An arginine on a helix, met by both antibody chains at once, was the landmark of this site on Protein ElaA from Pseudomonadota. The binder was an antibody Fv. Every structure and every verdict on binding here came from computation, with nothing measured.

Target sequence: MTDWICKPHTGLTVPELYALLRLRAQVFVVEQQCCYQDLDGQDLQGATRHLLGWRDGQLAAYCRILDPAIRDGEVAIGRVITAPSARGQGLGHALIQQAMAQARLHWPGTPIYLSAQAHLRHYYGQHGFVAVTGEYLEDDIPHIGMRLDESA

Starting design: VH: EVQLVQSGAEVKKPGASVKVSCKASGYTFTDYSMHWVRQAPGQGLEWIGGIYIDYDKPKYRQKFQGRVTMTADTSTSTVYMELSSLRSEDTAVYYCARLNSDPSSSLSFSVFDVWGQGTLVTVSS VL: DVQVTQSPSSLSASVGDRVTITCRSSQSNPIDNDPNPASWYLHKPGKAPQLLIYETSDRASGVPDRFSGSGSGTDFTLTISSLQPEDFATYYCMQMLYPDYTFGQGTKVEIK

Co-folded model of the target and the binder:
Amino acid sequence: MTDWICKPHTGLTVPELYALLRLRAQVFVVEQQCCYQDLDGQDLQGATRHLLGWRDGQLAAYCRILDPAIRDGEVAIGRVITAPSARGQGLGHALIQQAMAQARLHWPGTPIYLSAQAHLRHYYGQHGFVAVTGEYLEDDIPHIGMRLDESA
Amino acid sequence: EVQLVQSGAEVKKPGASVKVSCKASGYTFTDYSMHWVRQAPGQGLEWIGGIYIDYDKPKYRQKFQGRVTMTADTSTSTVYMELSSLRSEDTAVYYCARLNSDPSSSLSFSVFDVWGQGTLVTVSS
Amino acid sequence: DVQVTQSPSSLSASVGDRVTITCRSSQSNPIDNDPNPASWYLHKPGKAPQLLIYETSDRASGVPDRFSGSGSGTDFTLTISSLQPEDFATYYCMQMLYPDYTFGQGTKVEIK
């Protein structure tokens, strides 16, 4: 049902880039009222990849997978979203699993990190992420740094 | 020996302001955020807001935005909550509560693990 | 706006009874509508609230094992397996649902 596409930023078409940025604005700015600079200058750096989940010609899921060369030697998964109309169907869990698979494929052996909204600690914990920082504010929202525990 | 000790009861008139203090001891003050929860007579617990002390940044429930101010004084390990434009429905017991944010703790994040004794604020019409 | 609804609002039970309190959230997390974990608090008259259960099912330090929590989806349950005289209190569930921490309206447990 969902068509997953993971591209380096250099392989994105203009319509694909517009679609993912539009979805980010819809969710973070409009829905969540986070009035901060979502376009942080990292979307088009290094070997950064964008993971897009398409349903019926509409972008339903998205996350950004930052090149570890940009981010302290760790693969940073961020901007994790599902379109409001696609929620309640397990798509967010599928998105995280796809992101982890892509991170392992393109940067094997590299630690995987994310800055999670604090209320989502359990959600990411179901995928093997563990907290490695205390709470901090990012974009006026409480966050926790989490790292994927690969010990199993 | 983690303790939160609050200031004493207050009686105020409608339209006034009240400032309640919460002094923390027994832990590293700046490692945790401090939150305020109230209970009006016959009502349940209601979260008002909190302050992320290391960042000196408050976060308030929308219904209190514009009437509440939360500040912290790291030199005295004390958090303050000021509520202005008081109404009779603001009569309540006000609690400070520490939010767990220690990643080494067995408790999950986003729970209030230590509470102050409460401060009764009475707004008499 | 996010709501957390407890049932029942109050109950009366005898010492030794099994007591069950439910908590239902009107919203789950914004990624996938999965439920966030619930926590449970005990509040006795004249005392500060006290954490009982975190992460839906884990007991806080010093909490007797007659208290247990469970849940899935948007539905969560606190169970007291054998009610004791000191368990007279009002019980609150709480969830962090962005942007707020939201308490249920409370369940008053009276012992007869």

Numbering runs sequentially along each chain, without an antibody scheme. Binder residues are marked VH or VL, and all others belong to the target. Each round tested one substitution against the incumbent, the best design so far.

Round 1 changed VL asparagine 33 to threonine, which I'd call a predicted loser for binding. The asparagine, in CDR-L1, had rested against Arg87, whereas the variant could not be placed reliably on the target. Threonine branches close to the backbone and may have disturbed the loop's shape.

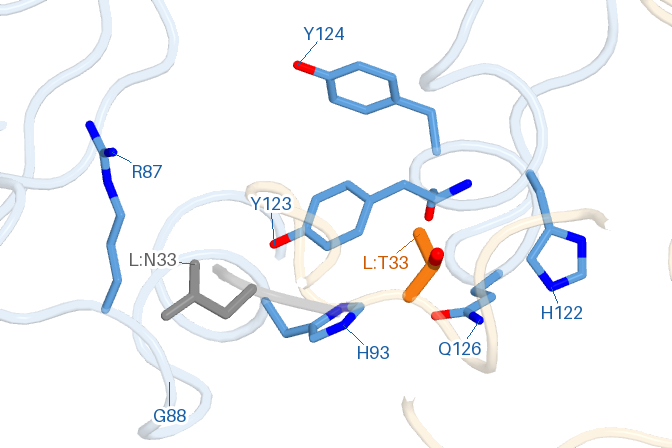
VL asparagine 33 (gray) to threonine (orange), overlaid on the earlier pose, with target residues including Arg87, Gly88 and His93 in blue. Only one of the repeated predictions is pictured each time, with dashes for its possible hydrogen bonds; the discussion ignores those that don't recur across predictions.

Round 2 changed VH serine 33 to valine, and the predicted effect on binding was negative. This CDR-H1 serine had made no consistent target contact, and the variant yielded no trustworthy binding geometry, so the contacts did not explain the loss.

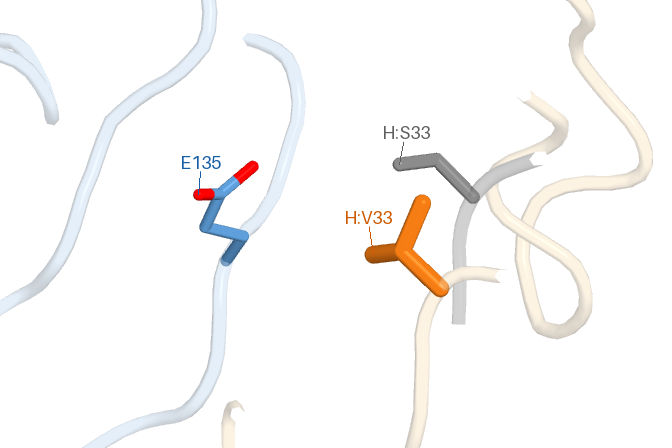
VH serine 33 to valine, shown with target Glu135.

Round 3 changed VH proline 103 to leucine, and predicted affinity decreased. From CDR-H3, the proline had lain against Ala131, Thr133 and Gly134; with leucine, the binder's placement became uncertain. A compact ring that restrains the backbone plausibly suited this stretch better than a longer, flexible side chain. The starting design remained the incumbent.

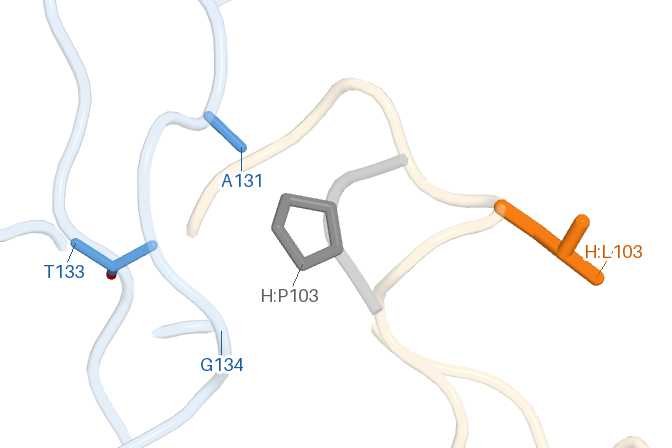
VH proline 103 to leucine, overlaid on the earlier pose beside target Ala131, Thr133 and Gly134.

Round 4, VH asparagine 100 to histidine, improved predicted affinity and was carried forward. The CDR-H3 asparagine had only grazed Glu135, and the histidine made no lasting target contact. Its neighbour VH Ser101, however, gained a hydrogen bond to the Glu135 backbone. The benefit may therefore have been indirect, with histidine helping to position the loop.

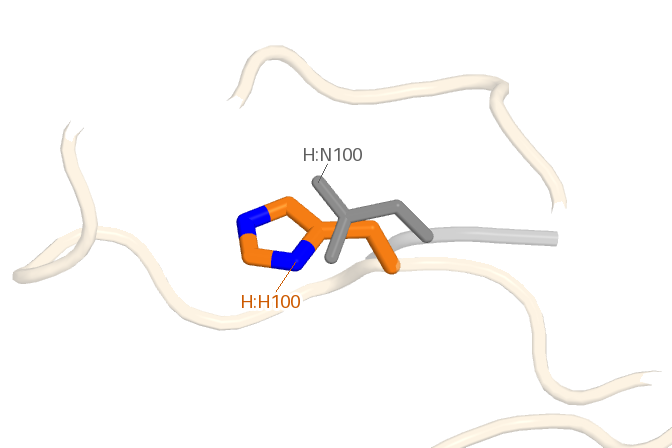
VH asparagine 100 to histidine, with no target residue near enough to be drawn.

Round 5 changed VH tyrosine 55 to glutamine, and I'd call it a predicted winner by a wide margin. The CDR-H2 tyrosine had leaned on Tyr136. Glutamine kept that contact, packed against Leu137 as well, and hydrogen-bonded to the Leu137 backbone. A flexible amide suits the exposed backbone of a strand, which probably contributed to the gain. Nearby, VH Lys59 took over packing against Leu137 from VH Lys57, and VH Tyr52 left Pro142. This variant became the incumbent.

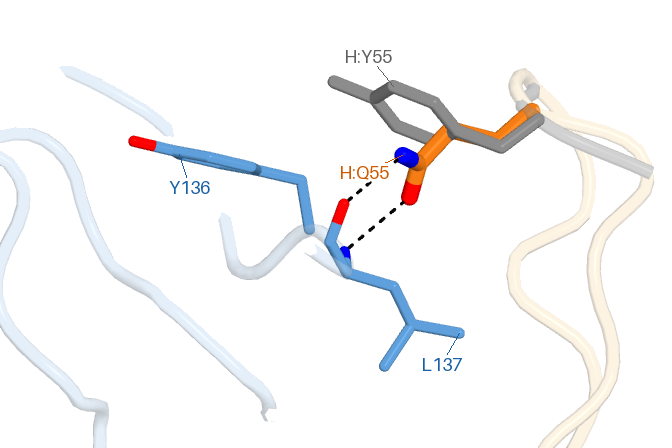
VH tyrosine 55 to glutamine, beside target Tyr136 and Leu137.

Round 6 changed VL asparagine 29 to glutamate, with a neutral effect on modelled binding. In the incumbent, this CDR-L1 asparagine sat against Tyr123, while glutamate merely brushed His119 and Leu120. The new charge formed no salt bridge, and the lost packing apparently mattered little. The incumbent stayed.

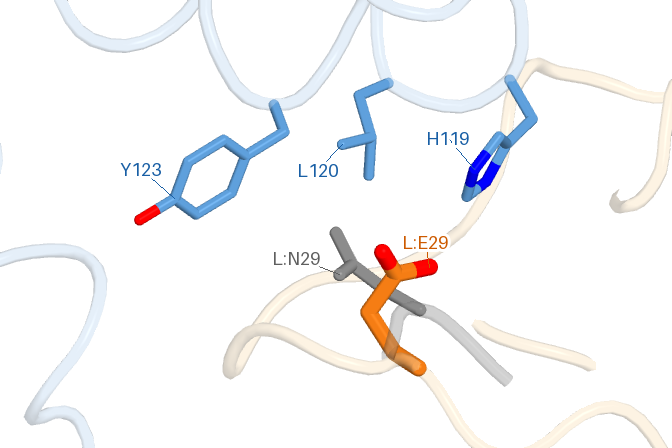
VL asparagine 29 to glutamate, with target His119, Leu120 and Tyr123.

Round 7 changed VH lysine 57 to tryptophan, and predicted affinity held at about the incumbent's level. The CDR-H2 lysine had scarcely reached Leu137. Tryptophan packed against Leu137 and Asp140 and hydrogen-bonded to the latter. Those additions brought no net gain, perhaps because they cost a positive charge near an acidic residue, and the substitution was not kept.

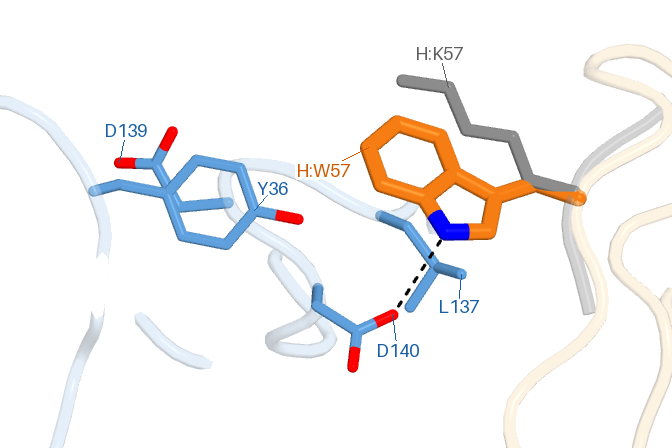
VH lysine 57 to tryptophan, among target Tyr36, Leu137, Asp139 and Asp140.

Round 8, VL proline 35 to serine, left expected affinity as it was and was set aside. Neither residue engaged the target steadily from this CDR-L1 position. Elsewhere, VH Ser110 lost a hydrogen bond to Glu135, and VL Asp32 lost its backbone bond with Gly88 and its packing against Gly92. The modelled interface seemed able to absorb those losses.

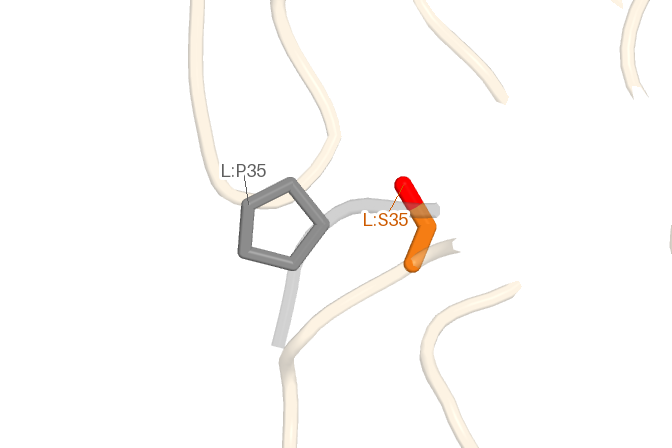
VL proline 35 to serine, with no target residue close enough to appear.

Round 9 changed VL proline 99 to serine, which I'd call a winner for predicted binding. The CDR-L3 proline had only skimmed Pro142, but serine settled against it. VH Tyr52 shifted from Tyr136 to Pro142, VL Asn29 met Leu120, and VL Leu97 met His119, while VH Lys59 gave up packing against Leu137 and Pro142. Removing the ring may have let the loop seat itself more comfortably. The serine joined the incumbent.

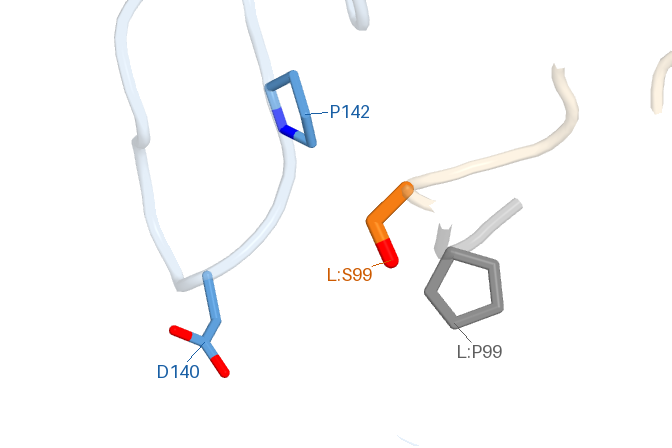
VL proline 99 to serine, near target Asp140 and Pro142.

Round 10 changed VH phenylalanine 109 to leucine, and the computed effect on binding was neutral. The CDR-H3 ring had spanned Arg121, Ala131, Gly134, Glu135 and Ile144, whereas leucine reached only Arg121 and Ile144. Hydrogen bonds from VH Ser101 to the Glu135 backbone and from VH Ser108 to Arg121 also disappeared. In possible compensation, Glu135 gained a hydrogen bond from VH Tyr52 and packing from VH Leu99. Phenylalanine was retained.

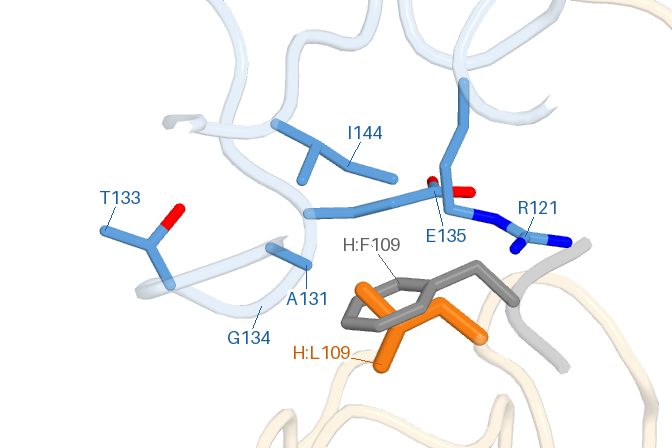
VH phenylalanine 109 to leucine, with target residues including Arg121, Glu135 and Ile144.

Round 11 changed VL aspartate 32 to proline, and predicted affinity fell far below the incumbent's. This CDR-L1 aspartate had hydrogen-bonded to the backbone of Leu91, Gly92 and His93 and to Tyr123. It had also bonded backbone to backbone with Gly88 and nestled against Gly90, Gly92 and Tyr123. Proline held none of these contacts.

The first turn of a helix exposes backbone NH groups that a carboxylate can satisfy. Proline has neither a carboxylate nor an NH of its own, which likely explained much of the loss. Among other shifts, VL Ile31 lost its backbone bond to Thr82, and VL Asp34 gained a bond to the Tyr123 backbone. The variant was dropped.

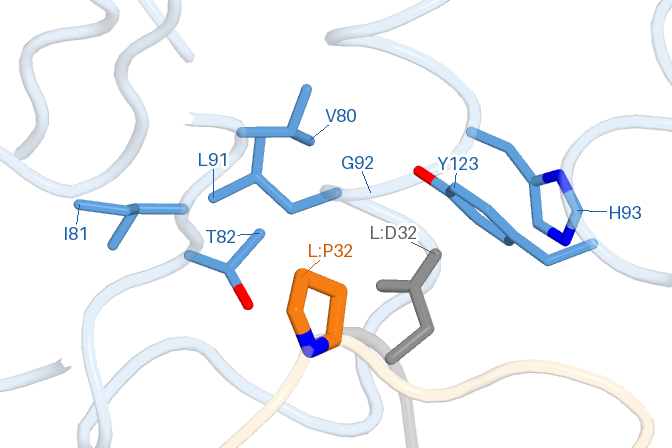
VL aspartate 32 to proline, with target residues including Leu91, Gly92, His93 and Tyr123.

Round 12, VL leucine 97 to histidine, left predicted affinity essentially unchanged. The CDR-L3 leucine had packed against His119, which the new side chain hardly touched. The backbone of VL Tyr98 gained a hydrogen bond to His119 and VL Asn33 met Gly88, while VH Ser108 lost its bond to Arg121. These changes may have cancelled out, and the incumbent stood.

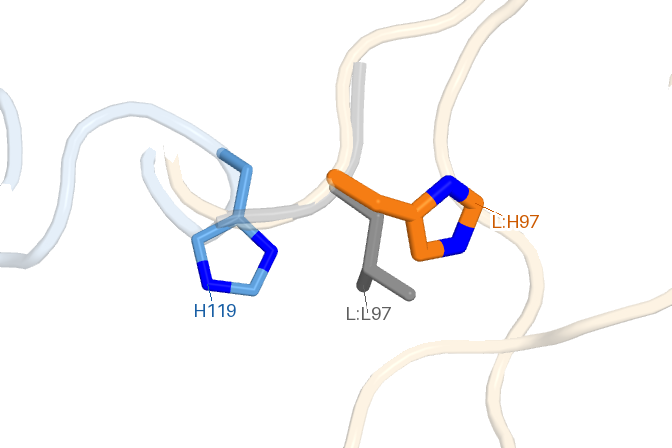
VL leucine 97 to histidine, beside target His119.

Round 13 changed VL proline 37 to histidine, and I'd call it a loser for modelled binding. Both residues rested against His122, so the direct contact did not explain the result. Further along CDR-L1, however, VL Asn29 left Leu120 and VL Ile31 lost its backbone bond to Thr82, suggesting that proline had braced the loop. VH Tyr52 also moved from Pro142 to Tyr136, and VH Lys59 returned to Leu137. Proline stayed.

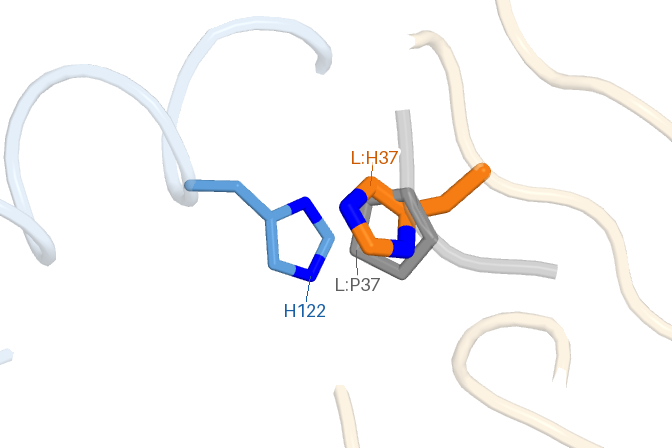
VL proline 37 to histidine, beside target His122.

Round 14 changed VL glutamate 55 to aspartate, and the expected effect on binding was neutral. The CDR-L2 glutamate had formed a salt bridge with Arg121 while touching and hydrogen-bonding to His122. The shorter aspartate kept only the salt bridge, which suggested that the His122 contacts from this position were dispensable. The substitution was not adopted.

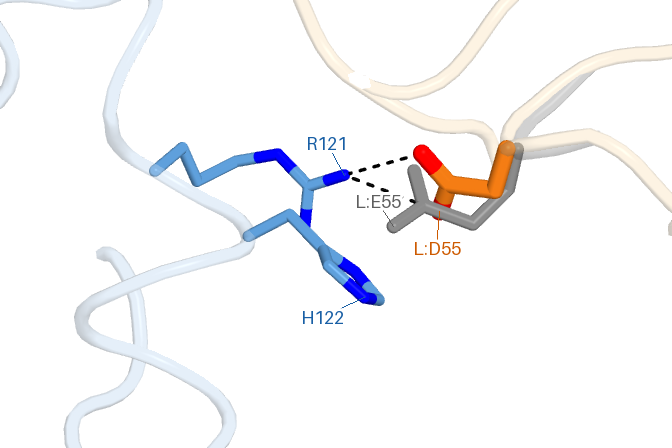
VL glutamate 55 to aspartate, with target Arg121 and His122.

The best design of the series combined VH asparagine 100 to histidine, VH tyrosine 55 to glutamine and VL proline 99 to serine. It ranked far above the start in predicted binding, and its interface was modelled with confidence.

Final design: VH: EVQLVQSGAEVKKPGASVKVSCKASGYTFTDYSMHWVRQAPGQGLEWIGGIYIDQDKPKYRQKFQGRVTMTADTSTSTVYMELSSLRSEDTAVYYCARLHSDPSSSLSFSVFDVWGQGTLVTVSS VL: DVQVTQSPSSLSASVGDRVTITCRSSQSNPIDNDPNPASWYLHKPGKAPQLLIYETSDRASGVPDRFSGSGSGTDFTLTISSLQPEDFATYYCMQMLYSDYTFGQGTKVEIK

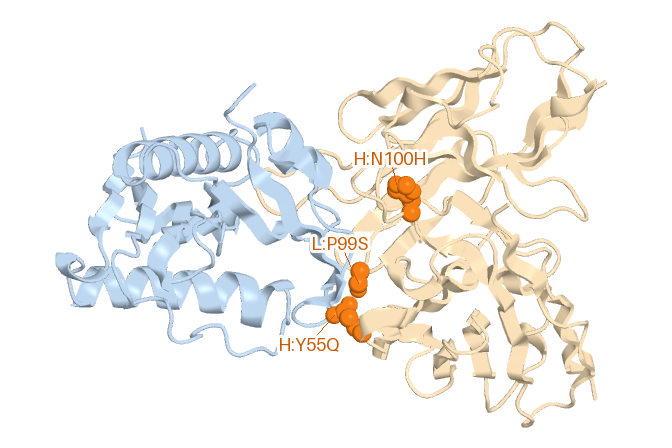
The whole final complex, with the target pale blue, the binder pale orange and the side chains that differ from the start as orange spheres.

Taken together, the predictions favored polar side chains able to reach the target's backbone: aspartate at VL 32 for the helix beginning at Leu91, and glutamine at VH 55 for the strand at Leu137. They also favored histidine at VH 100, apparently as loop support, and a small serine at VL 99 against Pro142. Around Arg121, they accepted either acid at VL 55 and either phenylalanine or leucine as the hydrophobic residue at VH 109.

The substitution to avoid most, by these predictions, was proline at VL 32. Threonine at VL 33 and valine at VH 33 were also disfavored, and added bulk at VH 57 brought no advantage. Existing prolines had to be judged individually: the predictions preferred serine at VL 99, were indifferent at VL 35, and favored keeping the rings at VH 103 and VL 37, where they lay directly against the target.